# Tuning a minibinder against a flavin reductase-like protein

The starting design is a helical minibinder of 63 residues, set against a flavin reductase-like domain-containing protein from Actinomycetes.

Target sequence: MREFVRAISCAATPVTIVTTQVGDTPWGQTVSAVSRVSDEPAMLGVCINRRSPLNAAITTAGSFNVSLLGPEHGSAADSFAGRQHLGRPAFTFLDHEWRAGTNGLPIFGAGVAAFECDVHTVVDAGSHQLYLGAVRHVAHTDAEPLLHLRGNYRTLAAHAADTRSKGRPA

Starting binder: MSEEERKIMEEKKKEFLELIEKNPDLKKYKKFLEALDLEQFLMVFKKMKNQGKLSKELIEVIE

Computed backbone of the complex, before any changes:
């Protein structure tokens, strides 16, 4: 068990907040387990710890959004992971950070990308529920993503694309 | 929490849900609340209380 967690933690992952809404109440959870699943039809996958109330909320709503966070959004990521930050309560939607997507569900307004999804399939996967989402609407920017690696938030180097030589390879 | 405390709290959750069903503004949350295990339910209950969504009667069932 611990060896698996250490090994899989070597894989850098995007930091997202998965959201939905029941009645007038939004729900959200920070999620790093997000994957491209299909291009046609457009589908993604998210894994949500089964102890999160977000599972019941998504099942009730039938839809969810995925907001990719950028480097400046660590405090939001901490909040929706259940950690209190100075001046920022856990699991708290701050009005200036969120807008309604086309589906009426929350989108992180300054995020890198957003995906509005209908639930396609839900698979029980041990400690997590795996959701396949049929992607109905997307938005994106040129901003760099926030990453999670070995339990820490990380950012890309400014010159990641420029580290390759422009000269003749050997 | 002891087995006895857990049983008591499960009964309180059931009573809470019965009152939710009778409240036109809150009954839309019944399916969601019913699907939660006890620990999740208490966490969501606290959030709804702090948001001012629960009547005094509903709060007193749990507390």
């Amino acid at each position: 068990m611990r060896e698996f967690v250490r090994a899989i933690s070597c894989a850098a992952t995007p930091v997202t907040i998965v959201t939905t809404q029941v009645g007038d109440t939004p729900w959200g959870q920070t999620v790093s387990a997000v994957s491209r699943v299909s291009d046609e039809p457009a589908m993604l996958g998210v894994c949500i710890n089964r102890r999160s109330p977000l599972n019941a909320a998504i099942t009730t709503a039938g839809s969810f959004n995925v907001s990719l966070l950028g480097p400046e959004h660590g405090s939001a990521a901490d909040s929706f992971a259940g950690r209190q930050h100075l001046g920022r309560p856990a699991f708290t939607f701050l009005d200036h950070e969120w807008r309604a997507g086309t589906n009426g569900l929350p989108i992180f307004g300054a995020g890198v990308a957003a995906f509005e999804c209908d639930v396609h399939t839900v698979v029980d996967a041990g400690s997590h529920q795996l959701y396949l989402g049929a992607v109905r609407h997307v938005a994106h920017t040129d901003a760099e993503p926030l990453l999670h690696l070995r339990g820490n938030y990380r950012t890309l180097a400014a010159h990641a694309a420029d580290t390759r030589s422009k000269g003749r390879p050997a | 929490m002891s087995e006895e405390e857990r049983k008591i709290m499960e009964e309180k959750k059931k009573e809470f849900l019965e009152l939710i069903e009778k409240n036109p503004d809150l009954k839309k949350y019944k399916k969601f609340l019913e699907a939660l295990d006890l620990e999740q339910f208490l966490m969501v209950f606290k959030k709804m209380k702090n948001q001012g969504k629960l009547s005094k009667e509903l709060i007193e069932v749990i507390e």

Every structure and every shift in binding described here comes from computation, and none has been checked by experiment.

The binder meets the target mainly through its second and third helices. On helix 2, F32 nestles among the target's V22, W27, A56 and A57. Binder Y29 lies against target V22 and T25 and hydrogen-bonds to the latter, while binder K28 touches target G23 and forms a salt bridge with D24. From the loop between the helices, L36 reaches the target's P53 and A56.

On helix 3, M43, V44 and K47 between them cover the target's P53 and W27. Binder Q40 hydrogen-bonds to the backbone of target R50, and binder E39 pairs with target R51.

## The rim at target T25 and the binder's helix 4

The first candidate carries Q51M, on helix 3, where the glutamine only grazes the target's T25. It scores above the starting design and becomes the running best. The methionine settles against T25, probably because a flexible, nonpolar side chain suits the threonine's methyl group better than an amide does.

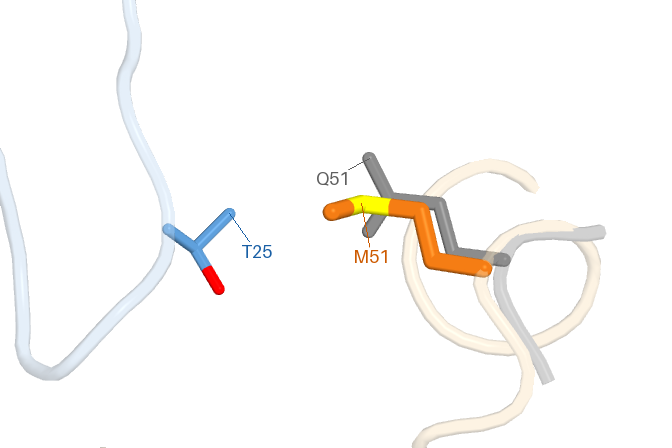
Q51M beside target T25, with the old side chain in gray, the new one in orange and the target's residues in blue. Each close-up shows one of several predicted models, with close polar atoms joined by dashes; some don't hold up in repeat predictions, and the text doesn't count them.

K56E reverses a charge on helix 4, at a lysine with no lasting contact with the target. The mutation is predicted to be harmless but brings no gain, so it is not kept. The glutamate finds no partner either, which likely explains why the charge matters so little.

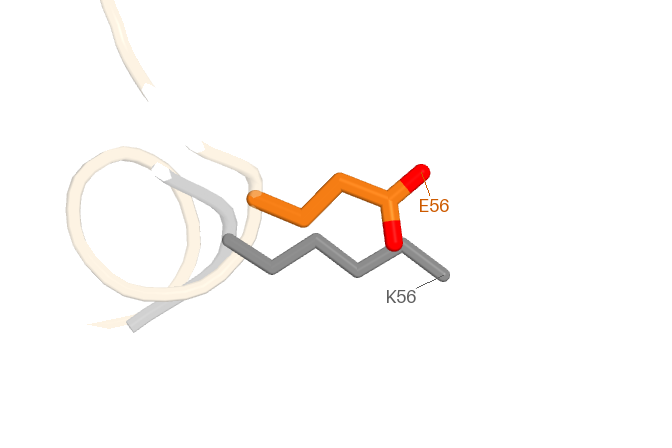
K56E, with no target residue near enough to be drawn.

## The patch around target W27 and P53

F32N/Q40R/M43H/K47M changes both contact helices. In the running best, F32 sits among target V22, W27, A56 and A57, and Q40 hydrogen-bonds to the backbone of target R50 and R51. M43 touches target P53, while K47 lies on target W27 and bonds to the backbone of P26. The result is a large predicted loss, and the binder can no longer be placed reliably. Putting polar groups on a nonpolar patch is a plausible cause, though no one mutation can be blamed.

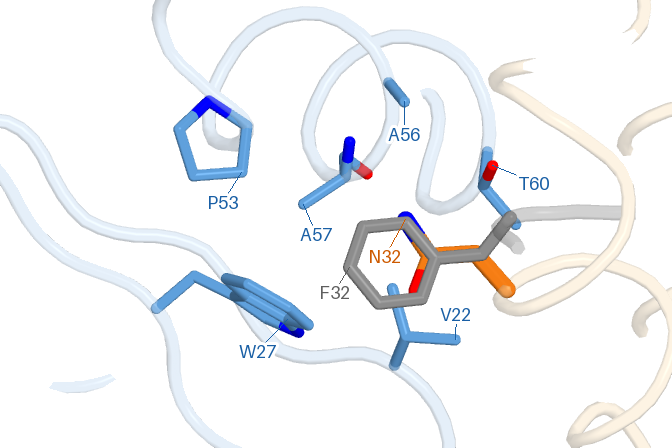
F32N among target V22, W27, P53, A56, A57 and T60.

Next comes Y29K/F32Y/L36V/Q40I. Besides revisiting F32 and Q40, it replaces Y29, which touches target V22 and G23 and hydrogen-bonds to T25, and L36, which rests on target P53. This candidate scores far below the running best, with no dependable binding arrangement. Isoleucine cannot make glutamine's side-chain hydrogen bonds, and tyrosine brings a hydroxyl into nonpolar surroundings, but any of the four mutations could contribute.

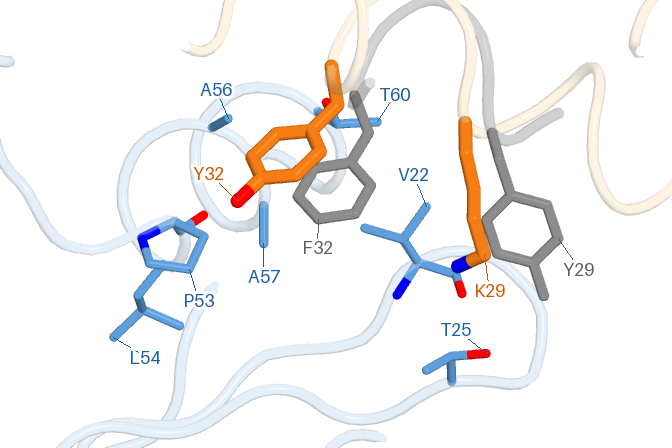
F32Y and Y29K, laid onto the earlier design's pose, with target V22, T25, P53, A56 and A57.

F32L alone swaps the ring that contacts target V22, W27, A56 and A57 for a smaller, branched side chain. It comes out far behind in the prediction, and the binder's position becomes uncertain. Since leucine is also hydrophobic, the site seems to need the size or flat aromatic shape of phenylalanine.

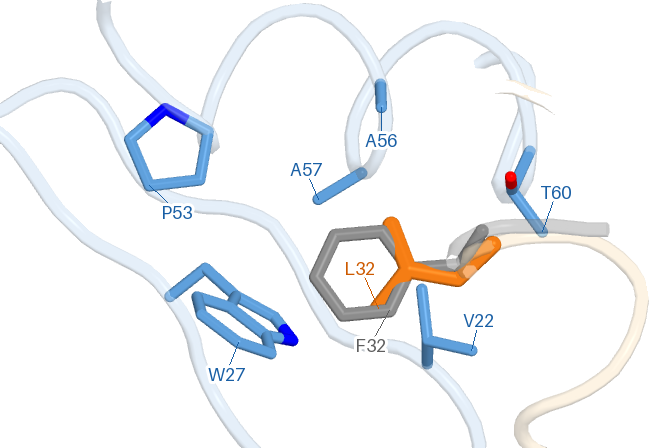
F32L surrounded by target V22, W27, P53, A56, A57 and T60.

E10N/K47R pairs a mutation on helix 1, away from the interface, with one at the lysine that meets target W27 and the backbone of P26. The pair is predicted to be helpful, and both are carried forward. R47 lies against target W27 and F91, and binder M48 now reaches W27 too. Arginine's flat, charged end suits aromatic rings, making K47R the likelier contributor, although the two mutations are not tested apart.

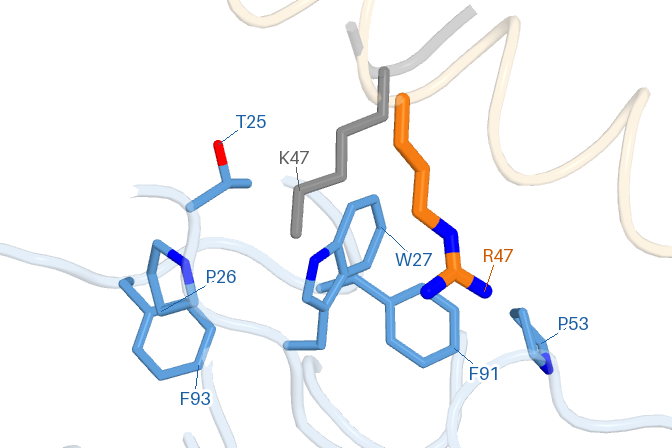
K47R with target T25, P26, W27, P53, F91 and F93.

## The binder's loops and the neighboring helices

L26Q puts a polar side chain in the loop before helix 2, where the leucine has no regular contact with the target. This gives a predicted gain and joins the running best. The glutamine does not engage the target either, and binder K28 loses its salt bridge to target D24. The contacts do not explain the improvement.

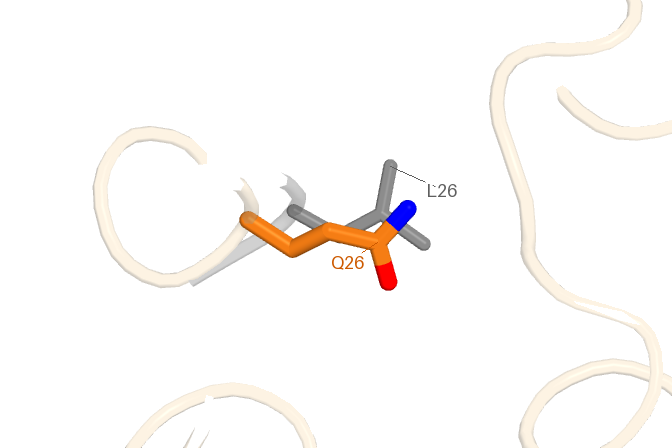
L26Q, with no target residue close enough to show.

In the following loop, L36Y replaces the leucine that rests on target P53 and A56. The mutation is predicted to be very harmful, leaving no clear placement for the binder. There may be too little room here for a long, rigid ring with a polar tip.

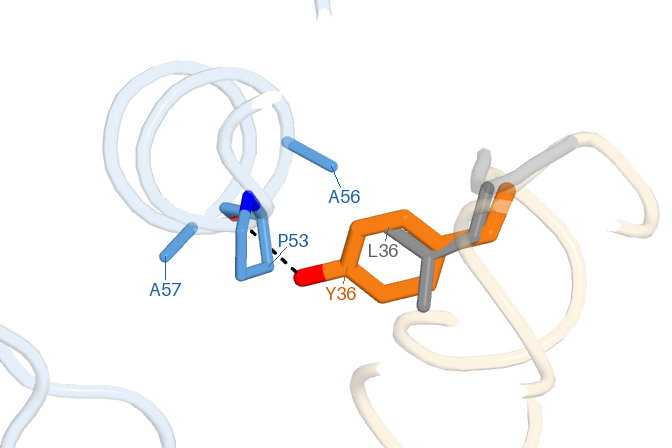
L36Y next to target P53, A56 and A57.

F32L/Q40D/V44Y/R47Y returns to the helices. Beforehand, F32 fills its usual site and also reaches target T60, Q40 bonds to the backbone of target R50, V44 touches target W27 and P53, and R47 lies on target W27 and F91. The candidate falls far behind in the prediction and has no well-defined complex. F32L already brought a large loss alone, so this says little about the other three mutations.

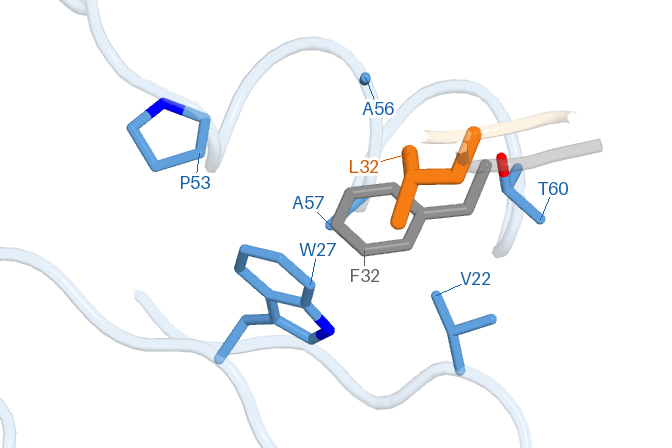
F32L facing target V22, W27, P53, A56, A57 and T60.

S55P introduces a proline into the loop before helix 4, at a serine that does not engage the target. It scores about level with the running best and is set aside. The proline stays off the target as well, while binder K28 regains its salt bridge with target D24. That bridge has now disappeared during a gain and returned without one, suggesting that it counts for little.

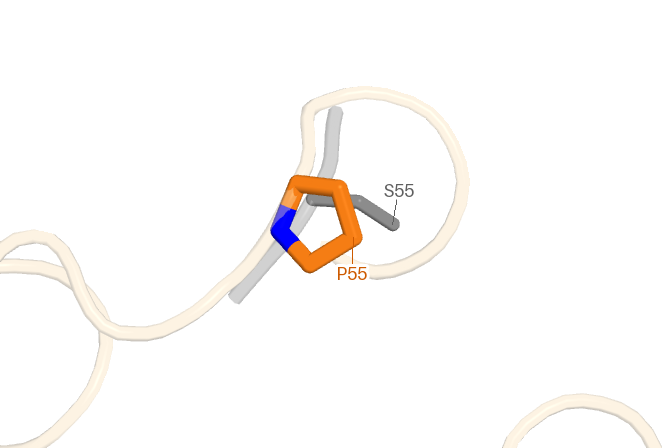
S55P, with no target residue within drawing range.

K53N alters a lysine in the same binder loop that forms its own salt bridge with target D24 and leans on T25. A large predicted loss follows. The asparagine hydrogen-bonds to target T25, while binder Y29 gains contact with target G23 and trades its hydrogen bond to D24 for one to that residue's backbone. A short, neutral side chain cannot replace the charge pairing, which may account for the loss along with the shift at Y29.

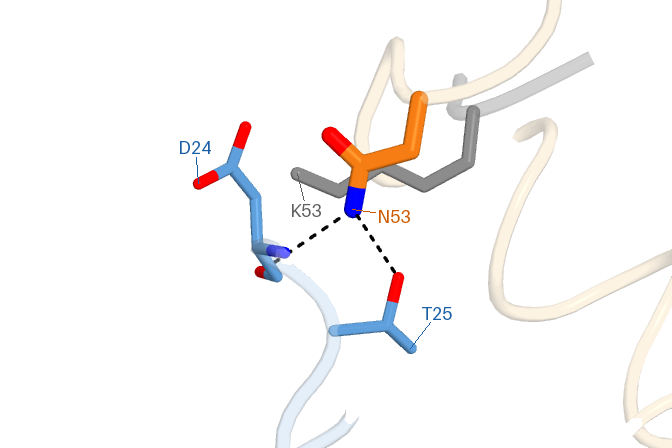
K53N near target D24 and T25.

## The edge along target T25 and W27

In K30Y/E39D/M48E/E60N, only M48 starts with a consistent contact, against target W27. The other positions, on helices 2, 3 and 4, have none in the running best. The combination comes out ahead in the prediction, and all four mutations are kept.

E48 merely brushes target T25, and the other new residues hold no contacts. Elsewhere, binder F32 and Q40 pick up target P53, and M43 picks up target W27. Binder K28 leaves target G23, and Y29 gives up target V22 and its hydrogen bond to D24. The binder may be settling more closely onto the central patch, but the credit cannot go to any single mutation.

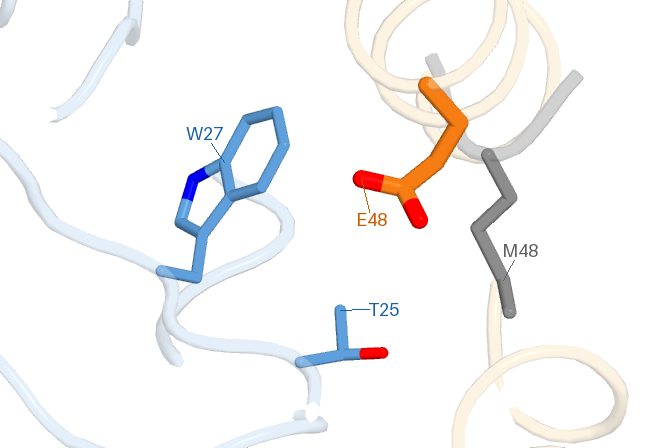
M48E alongside target T25 and W27.

Y29K, previously part of a group, now appears alone, at a point where the tyrosine rests only on target T25. It scores far below the running best, and no trustworthy arrangement emerges. That modest contact hardly explains so large an effect. Perhaps the ring also supports helix 2, or a positive charge fits poorly here.

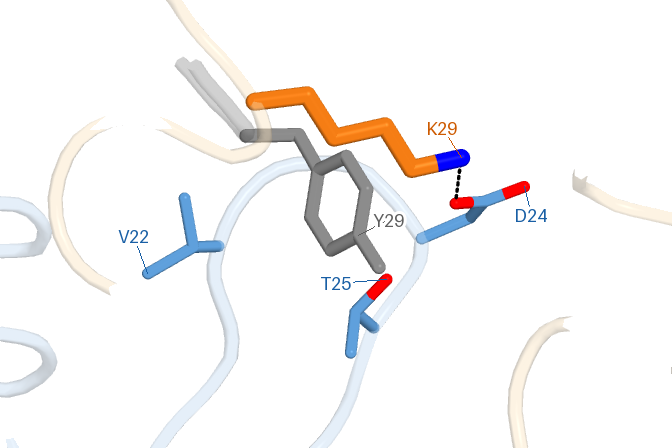
Y29K near target V22, D24 and T25.

E48H replaces the recently added glutamate that skims target T25. The predicted loss is large. Histidine makes contact with target W27, but binder M43 loses W27 and F32 loses target P53. Binder Y29 shifts from lying on target T25 toward V22, G23 and the backbone of D24. Methionine at position 48 also touched W27 in a design lacking those same central contacts, so a side chain resting there may compete with the closer fit.

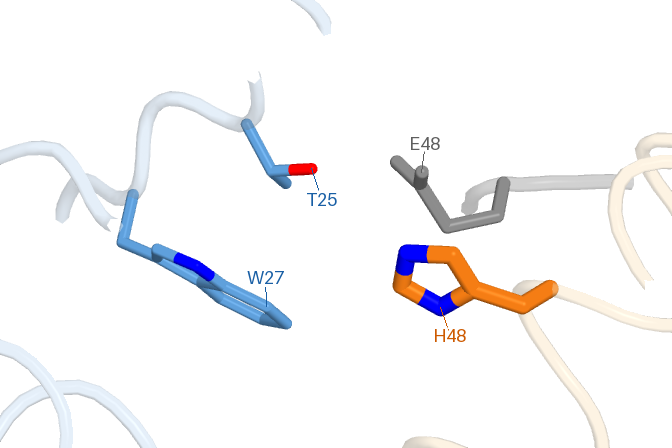
E48H with target T25 and W27.

## Helix 3 and the binder's outer surface

K12R/L19I/K46E/K56Q is spread over helices 1, 3 and 4. Of the original residues, only K46 reaches the target, with a glancing touch on Q84. The prediction is essentially unchanged, and the running best stands. None of the new side chains holds a contact, consistent with these positions lying outside the working interface.

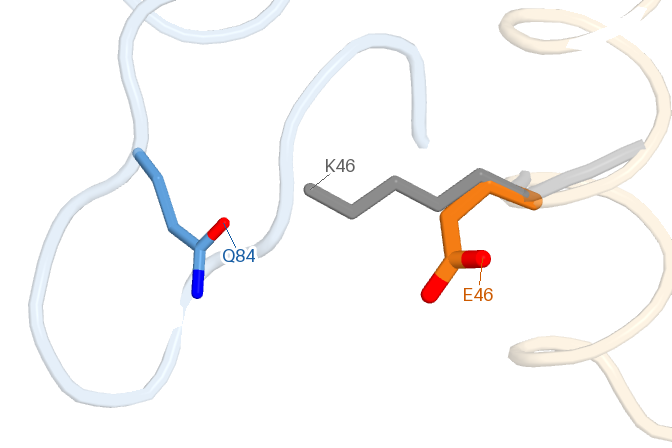
K46E and target Q84.

K12R/E34Q/D37N/K46E repeats two of those mutations, including the one near target Q84, and neutralizes two acids in helix 2 and the next loop that have no stable target partner. The set is predicted to be harmless, though no better, and is not adopted. The replacements also stay clear of the target, so these charges appear dispensable, at least in combination.

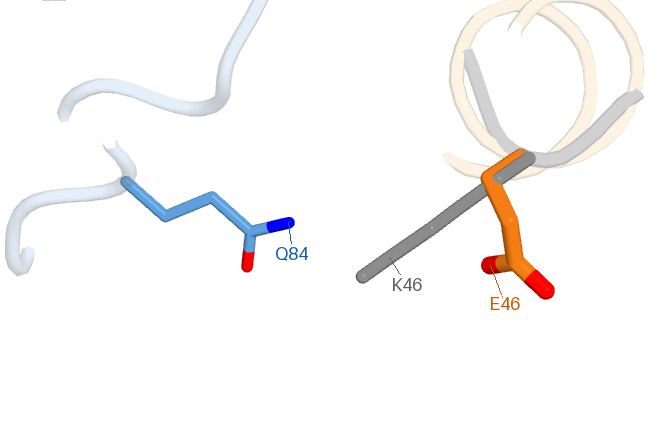
K46E shown with the target's Q84.

V44I adds a single carbon to the valine that sits against target W27 and P53. It scores below the running best. Isoleucine keeps both contacts, but binder F32 loses touch with P53. The extra bulk may wedge the surfaces apart where valine already fits snugly.

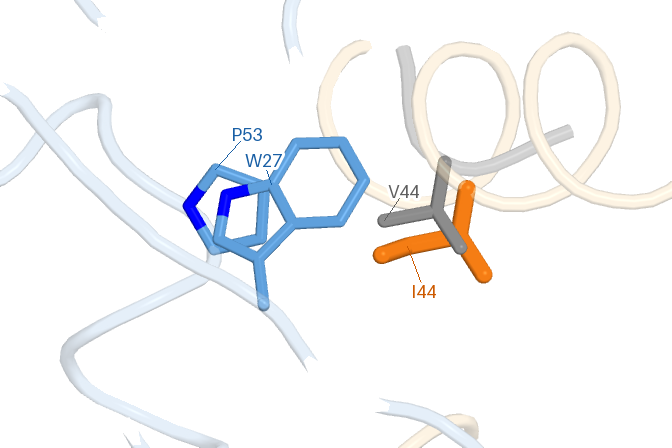
V44I against target W27 and P53.

K46E on its own reverses the charge of the lysine that grazes target Q84. There is neither a predicted gain nor a loss, and the lysine stays. The glutamate makes no lasting contact, and the agreement with both earlier combinations suggests that touching Q84 adds little.

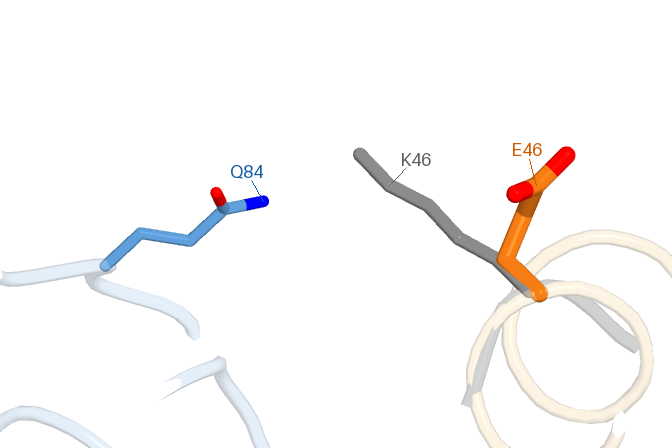
K46E in the vicinity of target Q84.

R47S shortens the arginine that lies on target W27 and F91 and hydrogen-bonds to the backbones of target P26 and F91. The candidate comes out far behind, with no reliable position for the binder in the prediction. Serine is probably too short to cover the rings or span the two stretches of backbone.

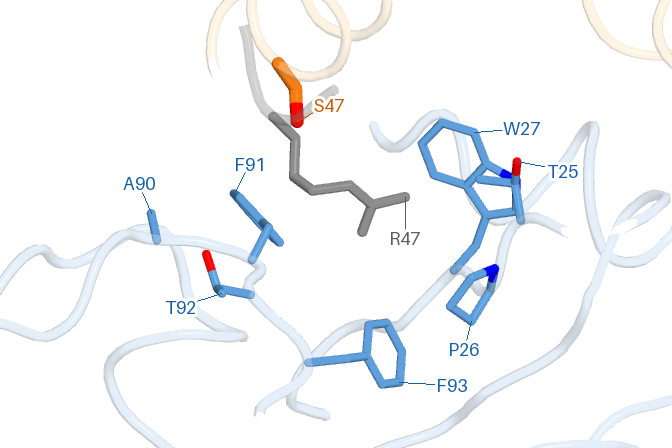
R47S amid target T25, P26, W27, A90, F91, T92 and F93.

## What this target wants from a binder

The best design overall is the one produced by K30Y/E39D/M48E/E60N, which also inherits Q51M, E10N/K47R and L26Q. It scores far above the starting design, and its interface is predicted with confidence.

Final binder: MSEEERKIMNEKKKEFLELIEKNPDQKKYYKFLEALDLDQFLMVFKREKNMGKLSKELINVIE

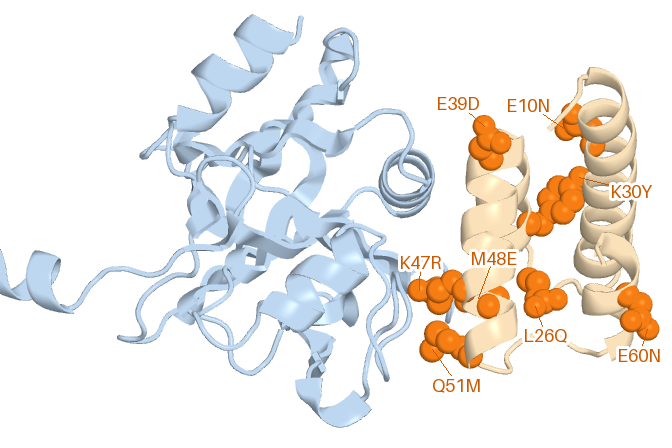
The final complex, with the target in pale blue, the binder in pale orange and the side chains that differ from the start as orange spheres.

The predictions favor a closely fitted nonpolar surface over the target's V22, W27, P53, A56 and A57. On the binder, that means phenylalanine at 32, leucine at 36 and a compact valine at 44. M43 completes the surface, although it is never changed alone.

Around that center, they favor a long side chain at binder position 47, where arginine can both lie on the target's aromatic rings and bond to its backbone. Binder Q40 supplies hydrogen bonds to the backbone of target R50 and R51, but its separate worth is untested. Near target D24 and T25, the binder does better with tyrosine than lysine at 29, glutamate than histidine at 48, and methionine than glutamine at 51. Lysine is also preferred to asparagine at 53, even though its salt bridge is not among the final contacts.

The predictions are largely indifferent to the mutations tried at binder positions 46, 55 and 56. They argue against giving up the rings at 29 and 32, adding bulk at 36 or 44, and cutting back the reach of 47.